# Nanobody design review: a LigA domain target

The target was the extradiol ring-cleavage dioxygenase LigAB LigA subunit domain-containing protein from Actinomycetes.

Target sequence: MNLALDQVIRQVVRDPEFRSFAEEAGQQAAARAGVSPAELAAVLEGDLVTLHRGGAHPLLIMQLAGALGIDPMRRFDAEPRAHDVTEER

Starting nanobody, numbered sequentially: QWQLVESGGGLVQAGGSLRLSCTASGFTVSNYWIGWYRQTAGNEREWVAFINIGGNTKYADSVKGRFTISRDNAKNTVYLQMNSLKPEDTAVYYCATFYLSYEYVAFYWGQGTPVTVSS

Computed backbone of the complex, before any changes:
Amino acid sequence: MNLALDQVIRQVVRDPEFRSFAEEAGQQAAARAGVSPAELAAVLEGDLVTLHRGGAHPLLIMQLAGALGIDPMRRFDAEPRAHDVTEER
Amino acid sequence: QWQLVESGGGLVQAGGSLRLSCTASGFTVSNYWIGWYRQTAGNEREWVAFINIGGNTKYADSVKGRFTISRDNAKNTVYLQMNSLKPEDTAVYYCATFYLSYEYVAFYWGQGTPVTVSS
């Protein structure tokens, strides 16, 4: 789990002012939120695979996908990373 | 164990309608993202529509305004209402979901239901 990343996801979903700041001043916003610039970029771009790999809460990943209008099935399928159970597809 | 079973496919004339059903067992459809996909021979599966956990829906541009995805939680079933069908809609239709935990992602597909739209 990654609590700082989870909090940034919550802020991007719920706080339009934070989202606008993060889009304009990425490095400063990442430092303020206690995450790396790459982590913040993954949130803003909806890079769900990177967020999952980075330890973000599965429910927050899904809420972010909804907020950004992203099909999470396609995002995970487009970067097939087999994990514990089976290879994707 | 998780299963998805599609039904309702068949032969229909252009301009006609069909309603596909996707019935789940082993999980509750309202707790997961459910999508419809279609595939013609020799091509990759094409996304058609999905319904989100919160009930929000999205559609591919090629079906927008003609297809409607919906959910009946009492029957644990997701529907795809297909209106104004065109020969280009001829395909095998699949419903699908995925499971996401901290440790892994897993994909679940139905076996497919064929739809043929004659001109």

All structures and binding effects described here were computed, and none was tested by experiment.

## 1. T97R and Y104P

In the binder's CDR3, T97 grazed target M73 and Y104 rested on target H83. Binding-wise, the mutant was predicted to be severely impaired relative to the starting design, which remained the running best. It had no reliable bound pose. Arginine may have crowded the loop's base, or proline may have distorted its backbone.

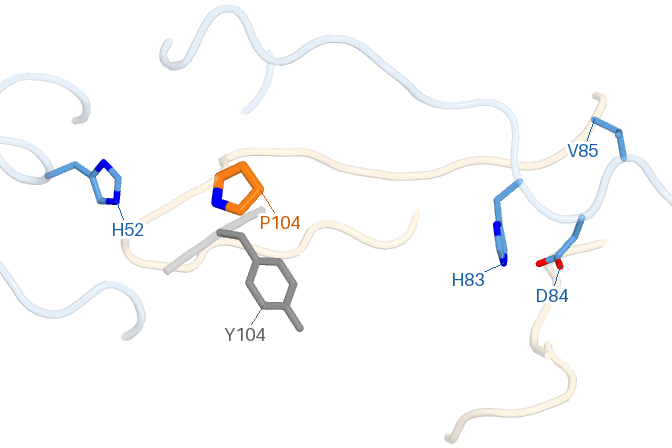
Y104P near target H52, H83, D84 and V85, with the old side chain gray, the new one orange and target residues blue. Only one of the repeated predictions is pictured each time, with dashes for its possible hydrogen bonds; a bond that most other predictions lack is treated as absent in the text.

## 2. L100F and V105S

CDR3 residue L100 sat among target H52, P58, I61 and F76, and binder V105 also touched F76. The computed verdict on these swaps was strongly detrimental. The binder could not be placed with confidence. The larger ring may have fitted poorly, or serine may have removed useful nonpolar contact.

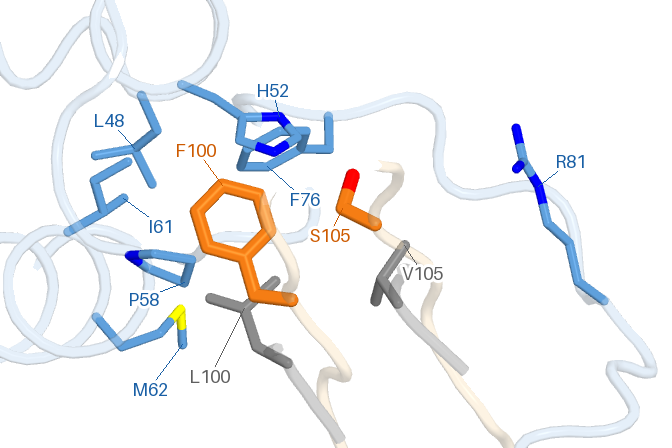
L100F and V105S near target H52, P58, I61 and F76.

## 3. L100Y

This swap changed only the leucine lodged against target H52, P58, I61 and F76. The mutant was predicted to bind far more weakly than the running best. No dependable complex emerged, suggesting that this largely nonpolar site suited a branched aliphatic side chain better than a long, rigid phenol.

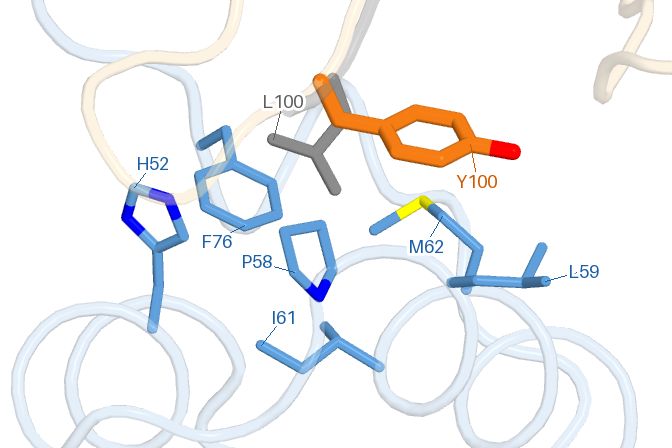
L100Y among target H52, P58, I61, M62 and F76.

## 4. L100D and Y102I

Binder L100 filled the site around target I61, while nearby Y102 lay against target M1, G55, H57 and P58. When both swaps entered the running best, predicted binding declined sharply. The pose was uncertain. Burying aspartate's charge would probably be costly, though losing the tyrosine could also have mattered.

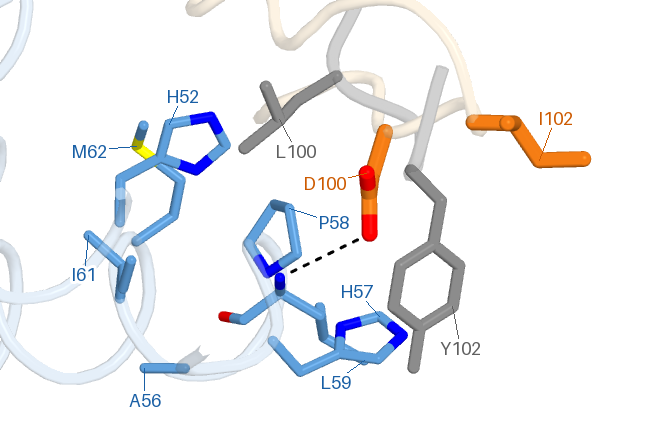
L100D and Y102I near target H52, H57, P58 and I61.

## 5. W33F

In CDR1, W33 leaned on target M62 and P72. Binding-wise, the mutant was predicted to be improved, and it became the running best.

F33 touched target P72 and M73. Binder F50, A96 and F107 gained contacts with target I70, M73 and A78, respectively, while Y102 lost target G55. The smaller ring may have let the surrounding surface settle closer while keeping the contact hydrophobic.

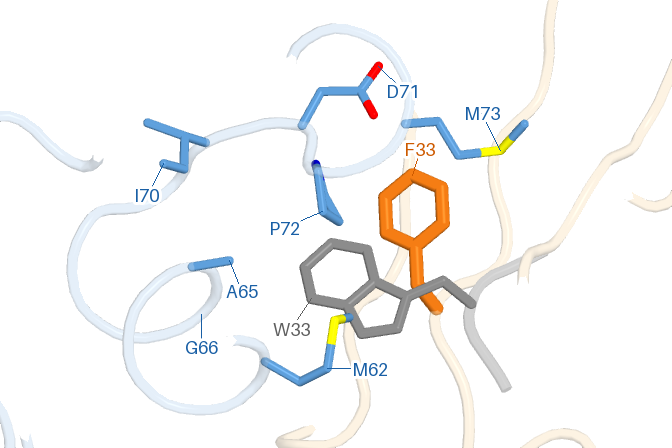
W33F beside target M62, P72 and M73.

## 6. Y102L

Binder Y102 now touched target M1, H57 and P58, and its backbone hydrogen-bonded to target H52. The modeled verdict was heavily detrimental. Leucine kept only the P58 contact, and the hydrogen bond disappeared. Hydrophobicity alone seemed insufficient here: tyrosine's reach and flat face probably helped seat the loop.

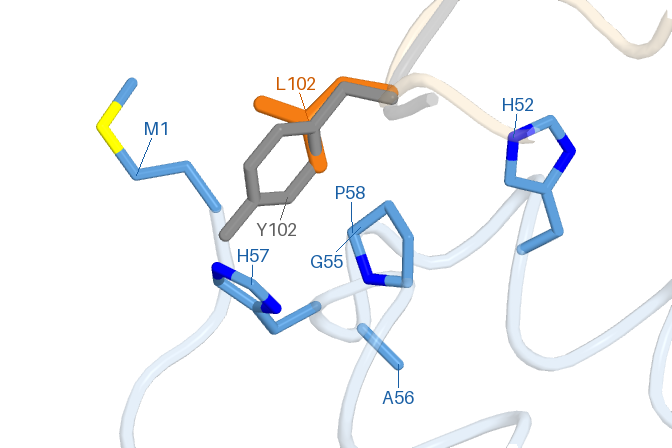
Y102L near target M1, H52, H57 and P58.

## 7. Y102F and A106P

In CDR3, Y102 spanned target M1, H57 and P58, whereas A106 had no persistent contact. This mutant was expected to bind much more weakly than the running best. Its placement was unreliable. Proline may have bent the loop, so the result did not establish whether tyrosine's hydroxyl was needed.

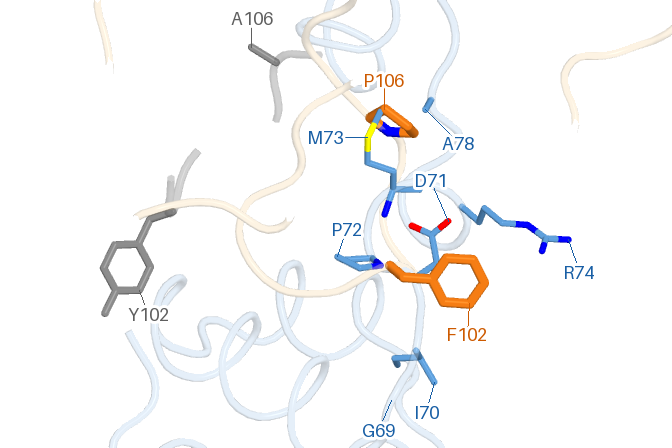
The Y102F and A106P mutant laid onto the earlier pose, with target D71, P72, M73 and A78.

## 8. N56L and Y102T

CDR2 residue N56 skimmed target G66, and binder Y102 covered target M1, H57 and P58. With these swaps in the running best, predicted binding declined.

L56 made fuller contact with G66, but T102 retained only P58 and lost the backbone hydrogen bond to target H52. Binder F107 also left target A78. As with Y102L, a shorter side chain apparently could not span the patch.

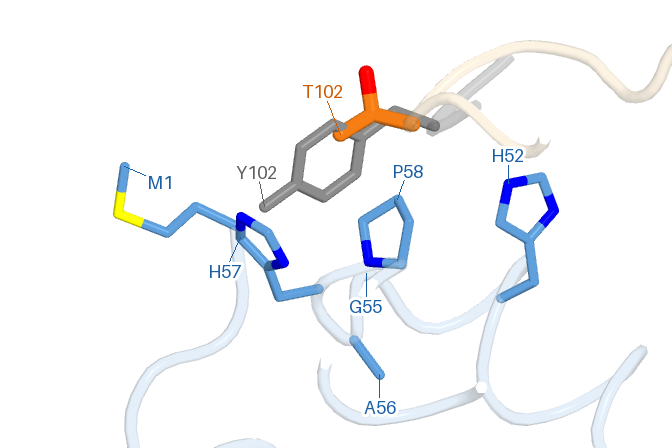
Y102T near target M1, H52, H57 and P58.

## 9. N52Q and K58Y

In CDR2, N52 contacted target G66 and K58 contacted target G69. Binding-wise, the mutant was modeled as impaired.

The pose shifted, bringing Q52 to target Q63, Y58 to G66 and binder W109 to target P80. Binder F33, F50 and F107 lost target M73, I70 and F76, respectively. Those nonpolar losses may have outweighed the gains, though neither swap could be singled out.

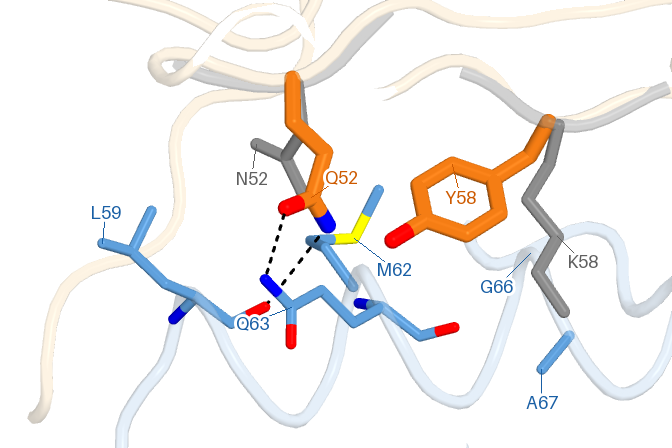
N52Q and K58Y near target M62, Q63 and G66, with the old binder laid onto the new pose.

## 10. L100F and E103L

Binder L100 nestled among target H52, P58, I61 and F76, while E103 only brushed H52. The predicted verdict was strongly detrimental. No trustworthy pose was found. Together with mutants 2 and 3, this suggested a poor fit for rings at position 100, although E103L might have contributed.

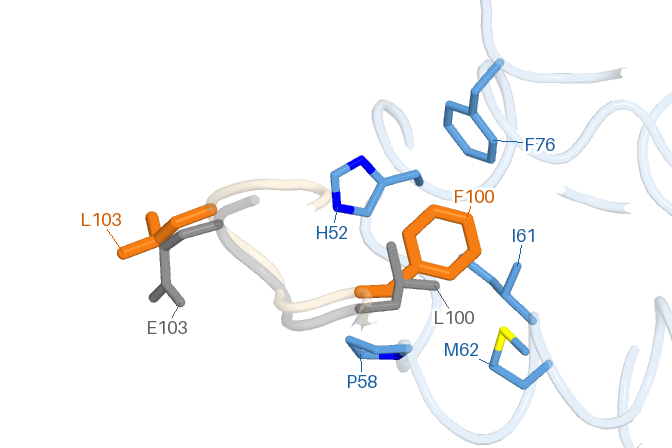
L100F and E103L near target H52, P58, I61 and F76.

## 11. F107G

CDR3 residue F107 lay across target M73, F76, D77 and A78. The mutant was predicted to bind about as strongly as the running best, and the swap was not kept.

Glycine made only faint contact with M73 and A78. In a shifted pose, binder F98, L100 and W109 gained target A78, M62 and P80, respectively, while A96 lost M73. These gains may have offset the missing ring.

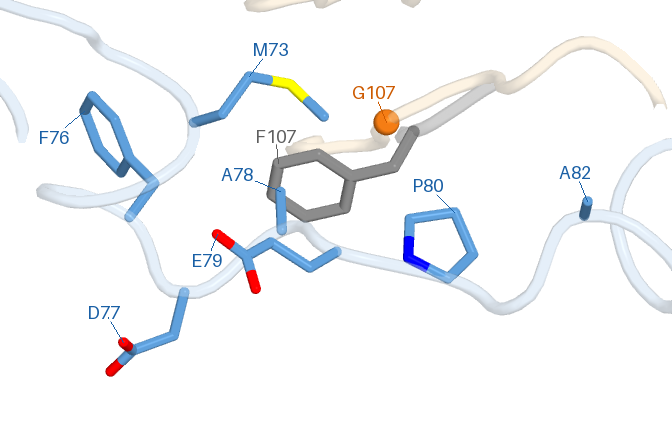
F107G beside target M73, F76, D77 and A78.

## 12. F50N and L100D

CDR2 residue F50 rested against target I70 and D71, and binder L100 occupied the site around target I61. When these swaps were introduced, computed binding fell steeply. The complex was poorly defined. Both replaced hydrophobic contacts with polar groups, which probably cost more to strip of water.

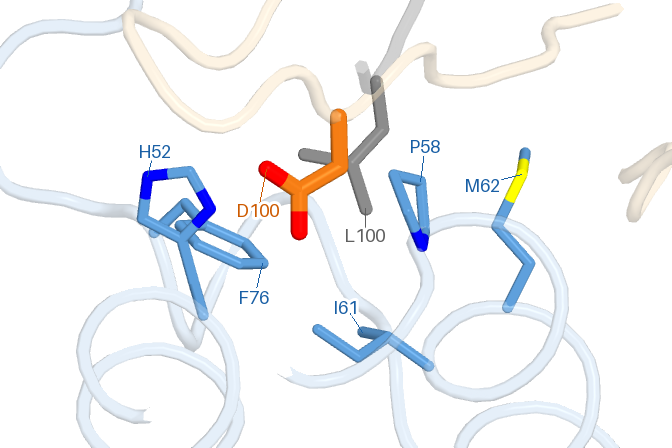
L100D among target H52, P58, I61 and F76.

## 13. T97V and L100T

Binder T97 scarcely reached target M73, whereas L100 engaged target H52, P58, I61 and F76. Binding-wise, the prediction was a badly impaired mutant. There was no credible pose to inspect. Threonine may have been too short and polar to replace leucine, but T97V could not be cleared.

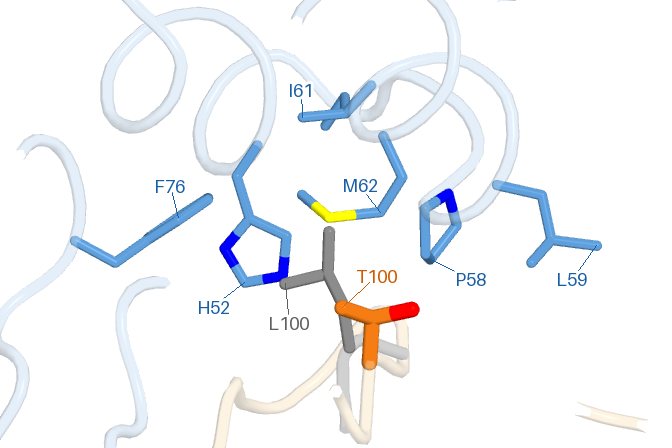
L100T among target H52, P58, I61 and F76.

## 14. F50K and E103N

Binder F50 met target I70 and D71, and E103 lay at the edge of target H52. The computed verdict was severely detrimental. The binder found no convincing placement. Lysine could in principle pair with D71, but losing the aromatic surface, or the glutamate, may have mattered more.

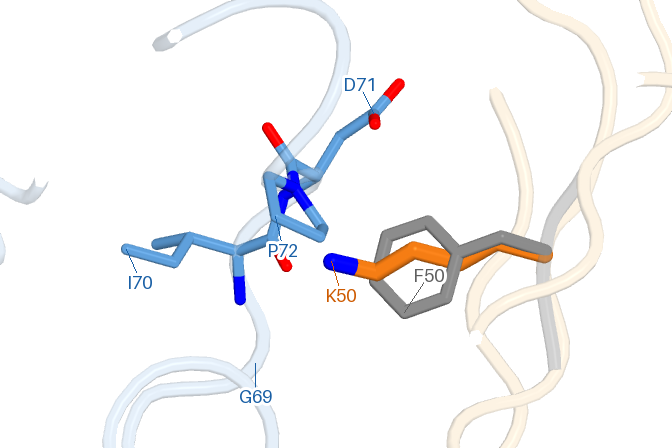
F50K near target G69, I70, D71 and P72, with the mutant laid onto the earlier pose.

## 15. L100N and S101F

Binder L100 touched target H52, P58, I61 and F76, and the S101 backbone hydrogen-bonded to H52. This mutant was expected to bind far more weakly than the running best. Its contacts could not be assigned reliably. An amide may have suited the nonpolar site poorly, or phenylalanine may have displaced the adjacent backbone.

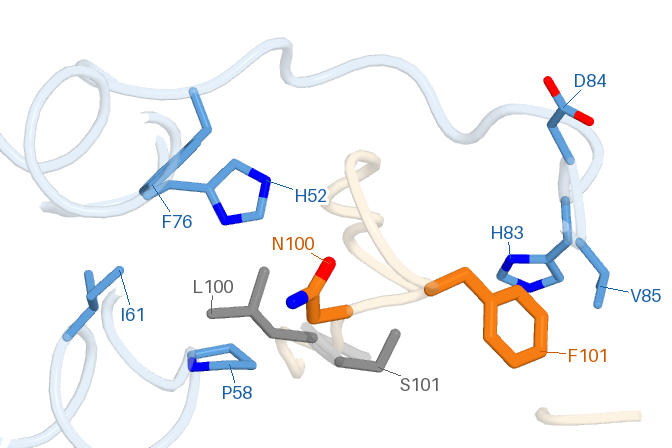
L100N and S101F near target H52, P58, I61 and H83.

## 16. N52Y and F107A

Binder N52 touched target G66, while F107 covered target M73, F76, D77 and A78. When both swaps were introduced, predicted binding improved greatly, and this mutant became the running best.

Y52 stretched across target A65, G66, G69 and I70 and hydrogen-bonded to the I70 backbone. A107 retained M73 and A78. Binder L100 gained target M62 and W109 gained target P80, while binder F50 lost I70 and A96 lost M73.

The target's glycines probably left accessible backbone for tyrosine's ring and hydroxyl. The neutral F107G result hinted that Y52 mattered, but neither swap was tested alone.

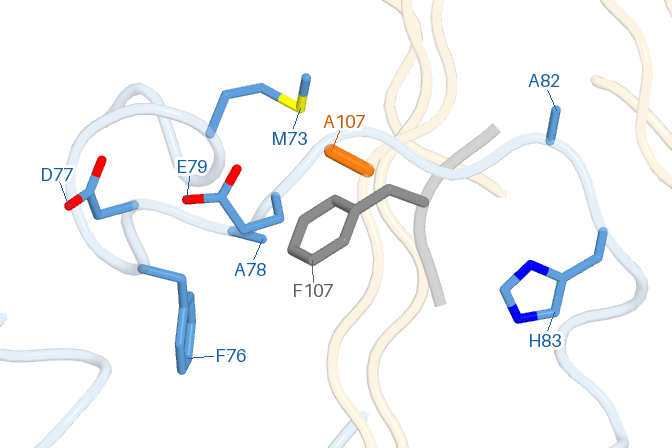
F107A beside target M73, F76, D77 and A78.

## 17. F98L and Y104D

In CDR3, F98 contacted target M62, P72, M73 and F76, while Y104 only grazed target H83 and E87. Binding-wise, the mutant was predicted to be improved, and both swaps joined the running best.

L98 kept all its partners except P72, and D104 formed a salt bridge with target R81. Binder A96 regained M73 as A107 lost it, and V105 reached target A78. The charge pair, leucine's more compact fit, or both may have helped.

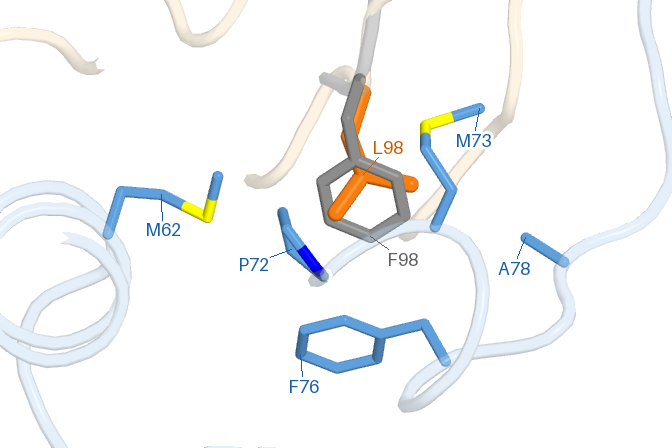
F98L among target M62, P72, M73 and F76.

## 18. T97F and V105L

Binder T97 lightly touched target M73, and V105 sat against target F76 and A78. The modeled verdict was detrimental, so neither swap was kept.

F97 still hardly reached M73, and L105 retained only F76. Binder L98 gained target P72, while W109 gained target E79 and a hydrogen bond to the A78 backbone. However, binder F33 and A96 lost M73, and Y102 lost target M1. The added bulk may have unsettled neighboring contacts.

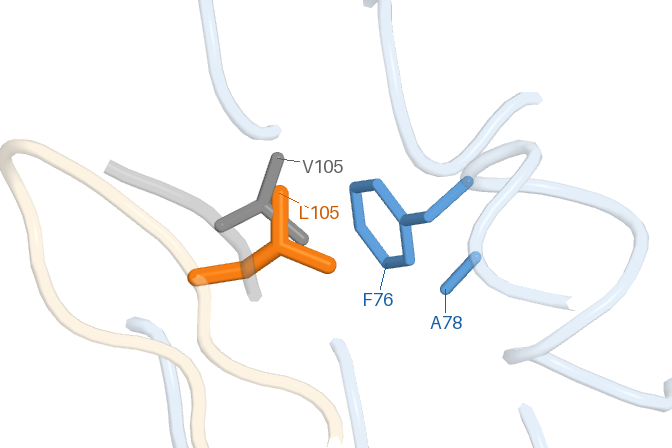
V105L beside target F76 and A78, with the old binder laid onto the new pose.

## What the predictions favored

Mutant 17 was the best overall. It carried W33F, N52Y, F98L, Y104D and F107A, had a confidently modeled interface, and was predicted to bind far better than the starting design.

Final sequence: QWQLVESGGGLVQAGGSLRLSCTASGFTVSNYFIGWYRQTAGNEREWVAFIYIGGNTKYADSVKGRFTISRDNAKNTVYLQMNSLKPEDTAVYYCATLYLSYEDVAAYWGQGTPVTVSS

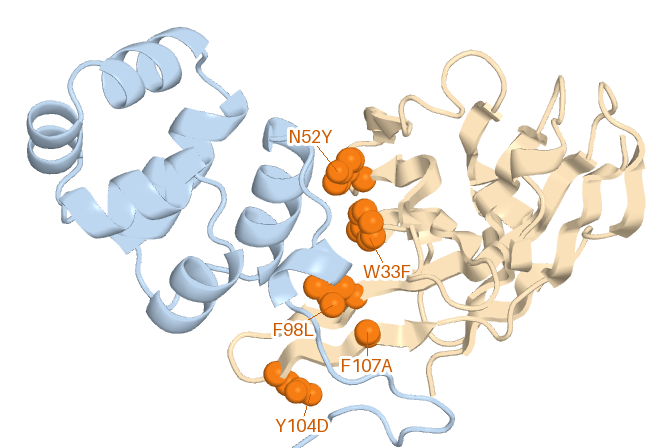
The final complex, with the target pale blue, the binder pale orange and side chains changed from the start as orange spheres.

The predictions favored moderately sized hydrophobic side chains at the center: binder F33, L98, L100 and V105 against the surface formed by target P58, I61, M62, P72, M73 and F76. Framework Y37 and W109 also met M73. Leucine was preferred at position 100, where every aromatic, polar or charged replacement accompanied a large predicted loss, although only L100Y was isolated.

Around that center, the models favored binder Y102 across target M1, H57 and P58, with the loop backbone hydrogen-bonded to target H52. The favored double swaps placed a tyrosine at binder position 52 along target A65 to I70, and an aspartate at 104 opposite target R81. Position 107 did not need a large side chain.

The predictions argued against shortening binder Y102. On the weaker evidence of paired swaps, they also discouraged polar or charged replacements for F50, prolines at 104 or 106, and changes to T97 or V105.